Target: TubC N-terminal docking domain-containing protein, from Phycisphaerae: MNAVTPDTVEGLLAELDALCIQLHADGDRLCFRPHEAVTADLAARLKTHKAKLLVEVAKRAALDRRMAEQLAQLVPYLTPDGRTVWIHPGHRGWLERHGLL
Binder, a nanobody (VHH) numbered straight along its chain, starting design: QVQLQESGGGLVQAGGSLRLSCAASGRTFSINIMGWFRQAPGKEREFVAAVLTSDDSIYNADSVKGRFTISRDNAKNTVSLQMNSLKPEDTAVYYCAAIGSSWSSPVRELYWGQGTQVTVSS

Predicted structure:
Amino acid sequence: MNAVTPDTVEGLLAELDALCIQLHADGDRLCFRPHEAVTADLAARLKTHKAKLLVEVAKRAALDRRMAEQLAQLVPYLTPDGRTVWIHPGHRGWLERHGLL
Amino acid sequence: QVQLQESGGGLVQAGGSLRLSCAASGRTFSINIMGWFRQAPGKEREFVAAVLTSDDSIYNADSVKGRFTISRDNAKNTVSLQMNSLKPEDTAVYYCAAIGSSWSSPVRELYWGQGTQVTVSS
Repeated sequence: MNAVTPDTVEGLLAELDALCIQLHADGDRLCFRPHEAVTADLAARLKTHKAKLLVEVAKRAALDRRMAEQLAQLVPYLTPDGRTVWIHPGHRGWLERHGLL
Repeated sequence: QVQLQESGGGLVQAGGSLRLSCAASGRTFSINIMGWFRQAPGKEREFVAAVLTSDDSIYNADSVKGRFTISRDNAKNTVSLQMNSLKPEDTAVYYCAAIGSSWSSPVRELYWGQGTQVTVSS
């Protein structure tokens, strides 16, 4: 049973995940790849929310840059289900509180 | 899910060069950072070099700066490490690493390859 995706930023992000679509900013332009995965309807909806999506893309790029700058500080953490993940020690408490480890 | 496969390791004399490669497969659309770590016997895994996929910004550990060059292939999801002026202390297992996330989740996932041995003899 397929549910209709809401026309919200949250719903659009979930749709992009399901379709394996990358977003990035080129200046003030919102770019997506692969182009062929984006229907005219999806493109129009992305355009409607362009300003909010550009903010979200910029926030993620800043987080990725911060992560890259801190790579030397990553430590291994063994999750209760037996996975070994590499985390920044300053993020451990937050990740645990939100059930992400 | 992302799988990483390294290649290019081996035995080389001090002062020599090697080029490591790493190919990513699976949900590669979500990869934001690719790079290399290494682990020598009896030591903790340590950062070597990384590149952001968004703008190709490069980050290097001080111990390898000027000697190692990380690059990303235009075919994307492939990263290489050119290692020059190798020293015995560079002997380690080298691991390809990738960091990614989905648009609907705040979690950054760190993926590892199986590792490739680099041995530098005098």

Every structure and every binding change on this page is computed by a model; none has been measured.

## Candidate 1: L52K, S102L

The starting design is the first running best. In its CDR2, Leu52 lies against the target's Asp64, Arg65 and Ala68. In CDR3, the backbone of Ser102 hydrogen-bonds to the target's Arg60. The swaps put a long, positively charged side chain at 52 and a greasy one at 102.

Carrying L52K and S102L, the binder is, in relation to the running best, predicted to be severely impaired in binding. The starting design stays in place. The model finds no arrangement it can trust for either new residue. One possible reason is that Lys52 brings a positive charge close to Arg65, but the pair doesn't show which swap does the damage.

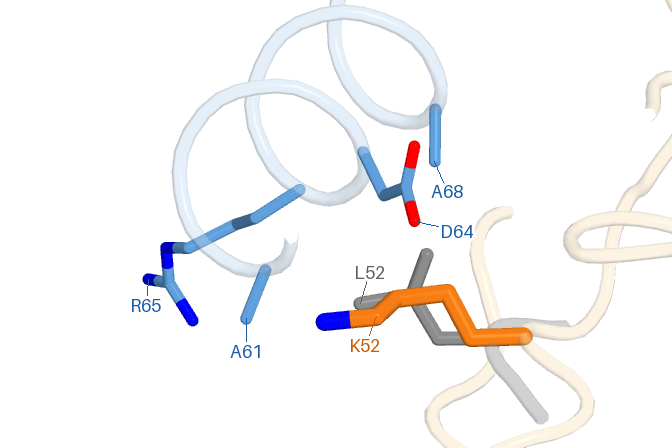
L52K in CDR2, with the old side chain in gray, the new one in orange and the target's Ala61, Asp64, Arg65 and Ala68 in blue. Each close-up shows one of several predicted models, with close polar atoms joined by dashes; the discussion ignores those that don't recur across predictions.

## Candidate 2: R27Y, I99V

Arg27, in CDR1, only grazes the target's Asp17 and Cys20. Ile99, in CDR3, rests on the target's Met67. One swap trades a charge for an aromatic ring, and the other trims a greasy side chain slightly.

Variant R27Y, I99V: predicted target affinity versus the running best is lower, so the starting design is kept. Tyr27 has no lasting contact, and Val99 merely brushes Leu71. Elsewhere, binder residues Phe29, Tyr59 and Trp103 lose contacts with Cys20, Arg65 and Ile21 respectively. The shorter Val99 probably fills the space near Met67 less well, though R27Y could share the blame.

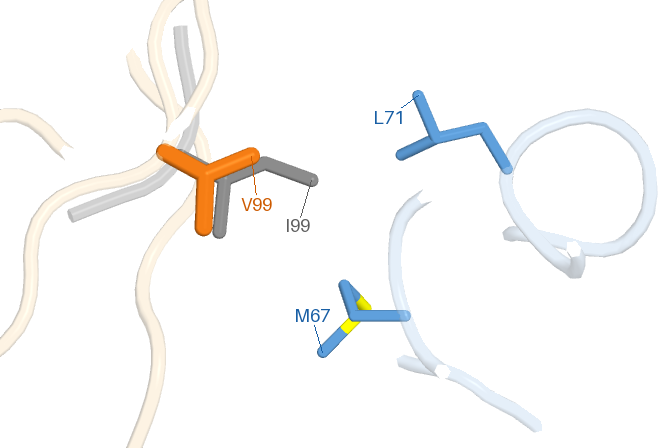
I99V in CDR3, shown with the target's Met67 and Leu71.

## Candidate 3: V107H

Val107 sits in CDR3 and leans on the target's Leu100, away from the helices that hold most of the contacts. The swap replaces a small greasy side chain with a polar aromatic one.

When V107H is modeled, the complex with the target is predicted to be essentially unaffected, and the starting design remains the running best. His107 keeps no steady hold on the target. The likely reading is that the Leu100 contact contributes little.

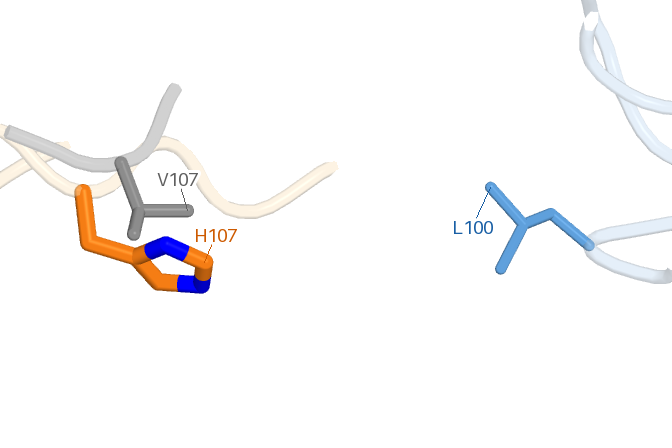
V107H in CDR3, shown with the target's Leu100.

## Candidate 4: R27Y, W103L

R27Y returns, now paired with a swap at Trp103, the most connected CDR3 residue. The Trp103 side chain lies against the target's Leu13, Leu23, Val57 and Arg60 and hydrogen-bonds to the backbone of Ile21. Its own backbone hydrogen-bonds to Asp17 and Arg60.

If R27Y and W103L are made, the binder is expected to bind the target about equally well. The running best doesn't change. Leu103 still covers Leu13 and Leu23, reaches Leu16 and Asp17, and keeps both backbone hydrogen bonds. That retained greasy contact may be why the loss of the large ring costs so little. Tyr27 again only skims the target, this time at Gln22.

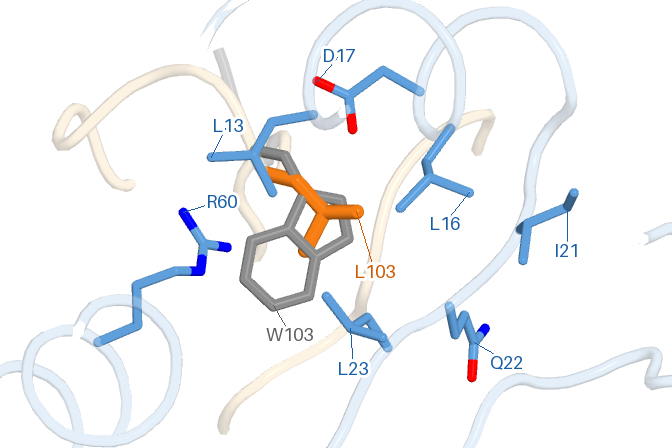
W103L in CDR3, shown with the target's Leu13, Leu16, Asp17, Ile21, Gln22, Leu23 and Arg60.

## Candidate 5: I58T

Ile58 is in CDR2 but has no steady contact with the target. The swap makes this position smaller and more polar.

I58T in the binder: predicted to be likely on par with the running best, which is still the starting design. Thr58 doesn't touch the target either, so a neutral result is what the contacts would suggest.

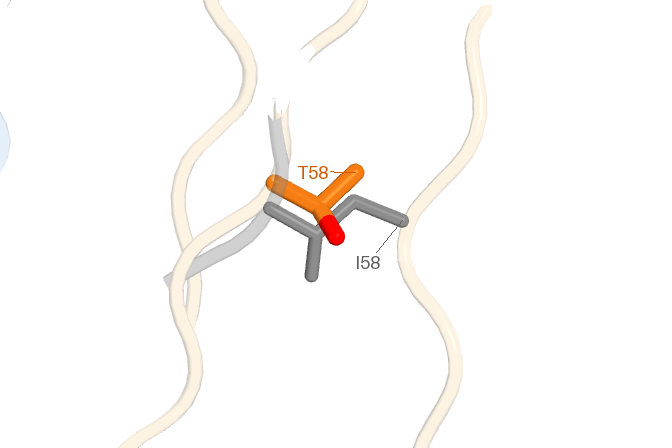
I58T in CDR2, where no target residue is close enough to be drawn.

## Candidate 6: L52F

This is a single swap at CDR2 position 52, where Leu52 lies against the target's Asp64, Arg65 and Ala68. Phenylalanine is also greasy, but bulkier and aromatic.

Carrying L52F, the binder is, in relation to the running best, predicted to be greatly impaired in binding. The starting design holds. No reliable placement emerges for Phe52. With only one swap made, the loss belongs to it, and the likely cause is size: the ring may be too big for the space leucine fills.

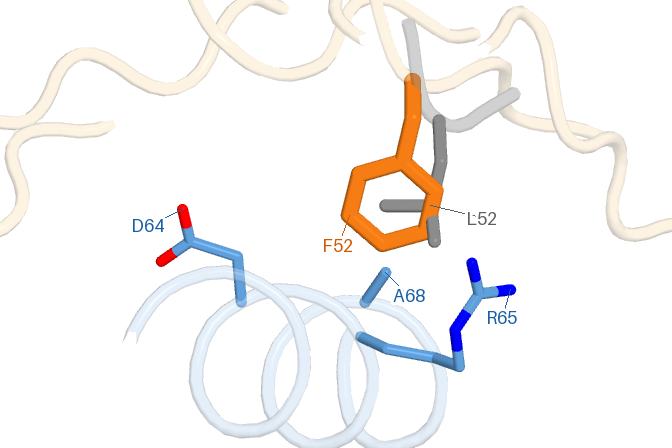
L52F in CDR2, shown with the target's Asp64, Arg65 and Ala68.

## Candidate 7: S57L, S102G, W103Q

Ser57, in CDR2, just reaches the target's Arg65. Ser102 offers its backbone hydrogen bond to Arg60, and Trp103 has the broad set of contacts described above. The swaps make 57 greasy, strip 102 of its side chain and turn 103 polar.

Variant S57L, S102G, W103Q: predicted target affinity versus the running best is similar, and the starting design stays. Leu57 does no more than Ser57 did, and Gly102 loses the Arg60 bond. Gln103 keeps both backbone hydrogen bonds, while its side chain bonds to Asp17 and to the backbone of Ile21 and Leu23. These polar contacts plausibly make up for the missing ring.

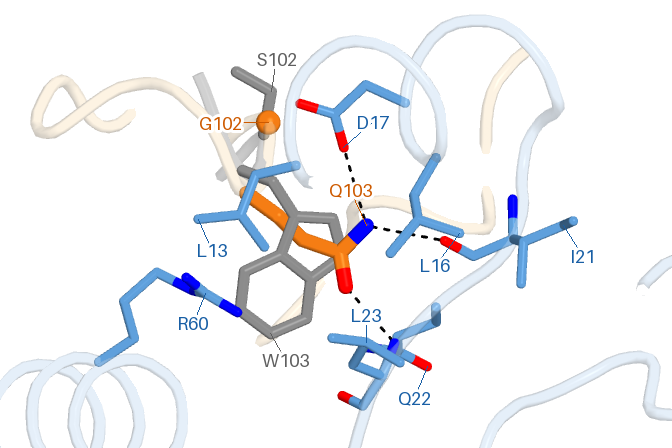
W103Q and S102G in CDR3, shown with the target's Leu13, Leu16, Asp17, Ile21, Gln22, Leu23 and Arg60.

## Candidate 8: A50M

Ala50 sits at the start of CDR2 and comes just within reach of the target's Leu71. Methionine is much longer and still greasy.

When A50M is modeled, the complex with the target is predicted to be destabilized, so the starting design is retained. Met50 does gain contact with Ala68 and Leu71. But the binder's framework residues Phe37 and Phe47 both lose Leu71, and its Arg72 ends up near the target's Arg33, a pairing of like charges. The longer side chain probably crowds out contacts that were already good.

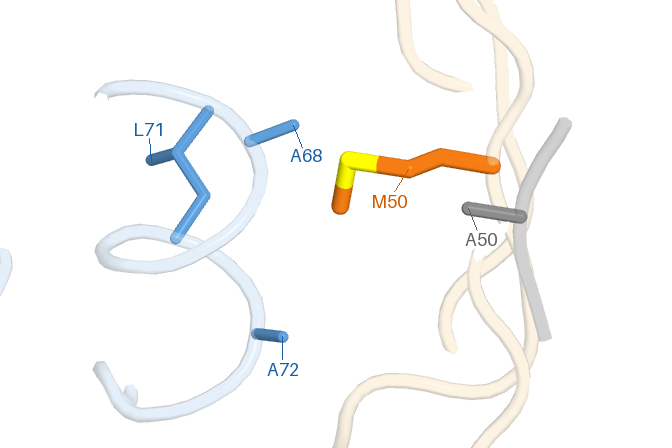
A50M in CDR2, shown with the target's Ala68, Leu71 and Ala72.

## Candidate 9: I33R, R108S

Ile33, in CDR1, nestles against the target's Asp64, Met67 and Ala68. Arg108, in CDR3, forms a salt bridge with Asp64 and also covers Met67. Together the swaps move a positive charge into the greasy spot and remove the one that pairs with Asp64.

If I33R and R108S are made, the binder is expected to bind the target far worse. The starting design is still the running best. The model is unsure where either new residue goes. A charged side chain is a poor match for Met67 and Ala68, and losing the salt bridge may add to the harm; the two effects can't be separated here.

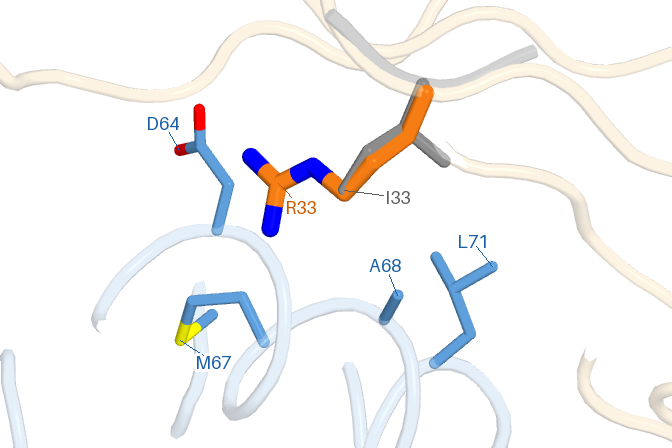
I33R in CDR1, shown with the target's Asp64, Met67, Ala68 and Leu71.

## Candidate 10: F29R, S104D, P106S

Phe29, in CDR1, covers the target's Cys20 and Gln22 and makes a backbone hydrogen bond to Gln22. Ser104, in CDR3, touches Ala14 and hydrogen-bonds to Asp17 through both backbone and side chain. Pro106 rests on Trp94.

F29R, S104D and P106S in the binder: predicted to be a much poorer binder than the running best, and the starting design carries on. None of the three can be placed with confidence. S104D sets a negative charge facing the target's own Asp17, which likely hurts, but F29R and P106S may matter as well.

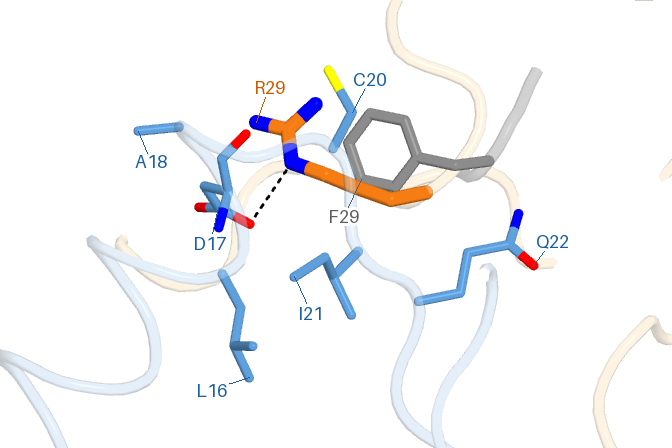
F29R in CDR1, shown with the target's Leu16, Asp17, Ala18, Cys20, Ile21 and Gln22.

## Candidate 11: S104V

Here Ser104 is swapped alone. Valine can't make the side-chain hydrogen bond to the target's Asp17, but it is only modestly larger than serine.

Carrying S104V, the binder is, in relation to the running best, predicted to be about unchanged in binding. The starting design stays. Val104 still touches Ala14 and keeps its backbone hydrogen bond to Asp17, which may be enough to hold this part of the loop.

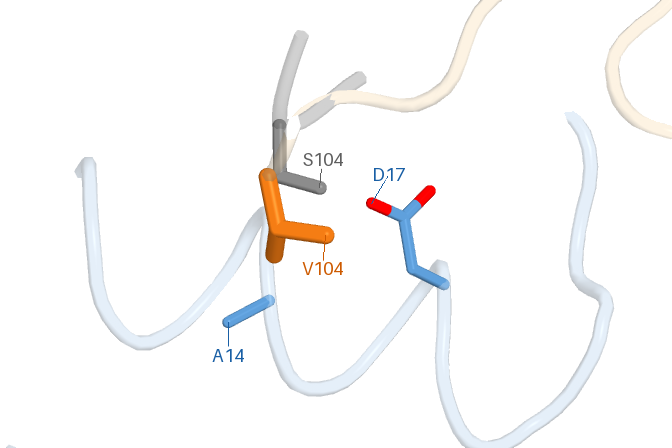
S104V in CDR3, shown with the target's Ala14 and Asp17.

## Candidate 12: S102L

S102L, first seen beside L52K, is now made alone. Ser102 contributes only its backbone hydrogen bond to the target's Arg60.

Variant S102L: predicted target affinity versus the running best is higher, and this design becomes the running best. Leu102 lies against Asp17, and the backbone of the neighboring Ser101 takes up a hydrogen bond to Arg60. Trp103 gives up its bonds to Arg60 and Ile21. Extra contact from the larger side chain may help, though the contacts alone don't settle why the balance is favorable. The result also shifts suspicion for Candidate 1 toward L52K.

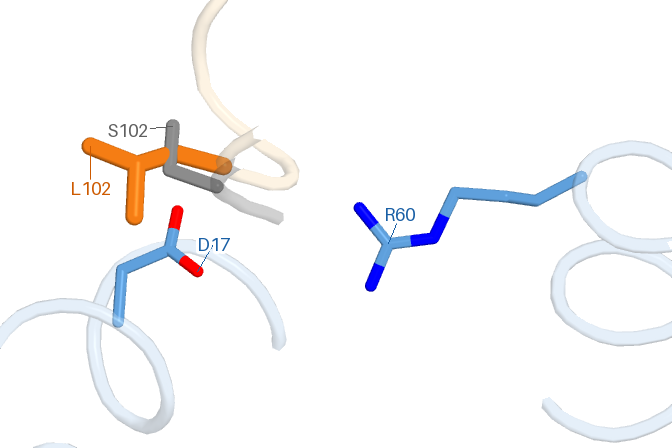
S102L in CDR3, shown with the target's Asp17 and Arg60.

## Candidate 13: I31L

Built on the S102L design, this candidate changes Ile31 in CDR1, which barely meets the target's Gln22. Leucine has the same size and greasiness in a different shape.

When I31L is modeled, the complex with the target is predicted to be more or less unaffected, and the S102L design remains the running best. Leu31 meets Gln22 as lightly as before. Some hydrogen bonds shift among Arg27, Ser101 and Trp103 of the binder, with no clear net effect. So mild a swap at the edge probably has little to change.

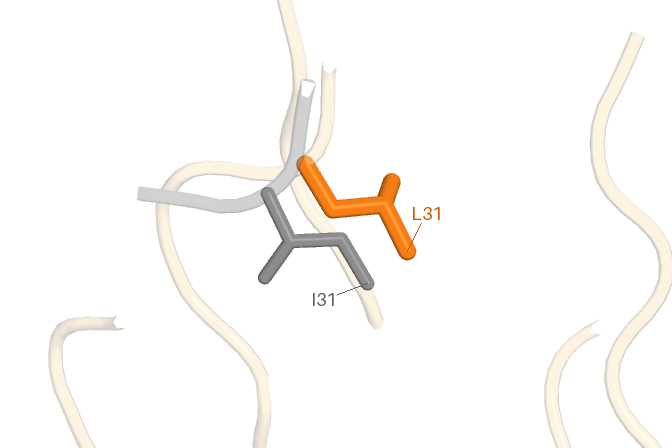
I31L in CDR1, where no target residue is close enough to be drawn.

## Candidate 14: N32S, S101W, R108Y

All three swaps lie near the target's Asp64 and Arg60. Asn32, in CDR1, touches Asp64. Ser101 gives the backbone hydrogen bond to Arg60, and Arg108 has its salt bridge with Asp64 and contact with Met67.

If N32S, S101W and R108Y are made, the binder is expected to bind the target better, and the triple swap is carried forward on top of S102L. Ser32 and Trp101 each hydrogen-bond to Asp64, and Trp101 also covers Arg60. Tyr108 bonds to Asp64 and to the backbone of Leu63 and Asp64, while keeping Met67. These new hydrogen bonds likely outweigh the lost salt bridge, but no single swap can claim the gain.

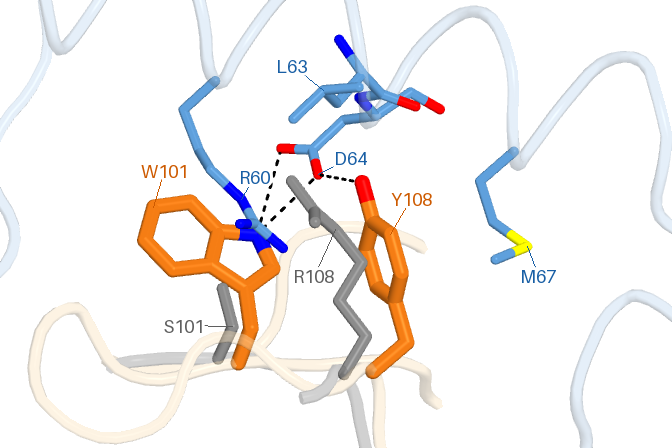
R108Y and S101W in CDR3, shown with the target's Arg60, Leu63, Asp64 and Met67.

## Candidate 15: S32F, S104F

Both serines in question now bond to acidic target residues: Ser32 to Asp64, and Ser104 to Asp17 through backbone and side chain. Both swaps bring in a large aromatic ring.

S32F and S104F in the binder: predicted to be a far poorer binder than the running best, which remains the Candidate 14 design. Neither phenylalanine gets a dependable position. Bulky rings that can't hydrogen-bond are a likely mismatch beside these two acids, though the swaps aren't tested apart.

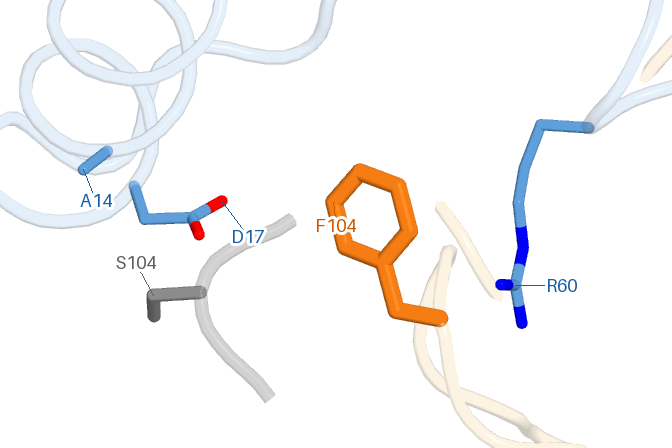
S104F in CDR3, with the variant laid onto the earlier design's pose and the target's Ala14, Asp17 and Arg60 drawn.

## Candidate 16: L52V, L110M

In the running best, Leu52 lies against the target's Asp64 and Arg65, and Leu110, in CDR3, rests on Trp86. Valine is a little smaller than leucine; methionine is longer and more flexible.

Carrying L52V and L110M, the binder is, in relation to the running best, predicted to be improved in binding, and it takes over as the running best. Val52 and Met110 touch the same target residues as their predecessors. Ser57 now meets Arg65 and Ser104 meets Ala14, but these small additions don't really explain the gain, and the two swaps can't be told apart.

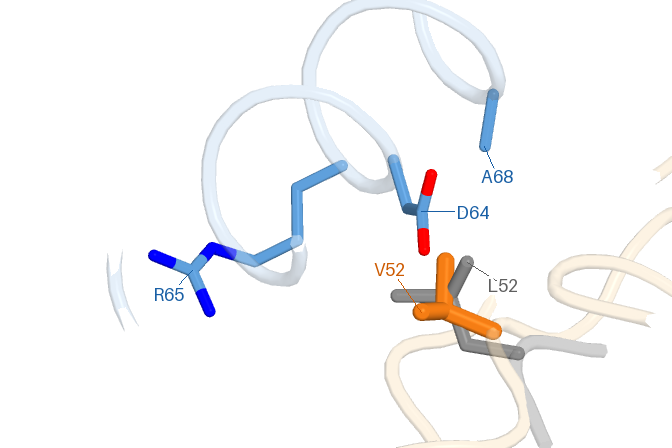
L52V in CDR2, shown with the target's Asp64, Arg65 and Ala68.

## The overall best

The Candidate 16 design is the overall best, predicted to bind far better than the starting design. It carries N32S, L52V, S101W, S102L, R108Y and L110M: QVQLQESGGGLVQAGGSLRLSCAASGRTFSISIMGWFRQAPGKEREFVAAVVTSDDSIYNADSVKGRFTISRDNAKNTVSLQMNSLKPEDTAVYYCAAIGWLWSSPVYEMYWGQGTQVTVSS

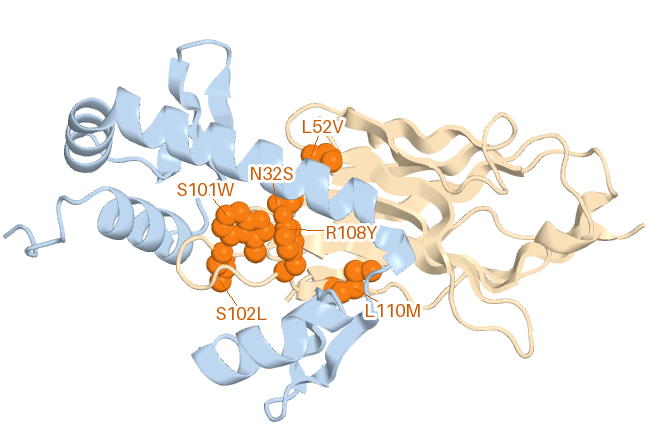
The whole final complex, with the target in pale blue, the binder in pale orange and the side chains that differ from the start as orange spheres.

## What this target wants from a binder

The predictions favor a compact, greasy CDR2 against the helix around Asp64, Arg65 and Ala68. Position 52 suits leucine or valine; phenylalanine alone is very costly, and lysine probably is too. Position 50 is best left as alanine. Asp55 pairs with Arg65 throughout and was never swapped.

Around Asp64 and Arg60, the favored set is Ser32, Trp101 and Tyr108, known to help only as a group. Ile33 and Phe29 supply greasy contact, and arginine at either appears only in failed combinations. Ile99 looks better than valine, with some doubt.

Near Asp17, leucine at 102 is the clearest single gain. Position 104 accepts serine or valine; aspartate and phenylalanine there both appear in poor combinations. Trp103 is well connected, yet leucine and glutamine are tolerated in company. Positions 31, 58 and 107 seem forgiving.

The main things to avoid are extra bulk in tight CDR2 spots, charge in greasy ones, and negative charge facing Asp17.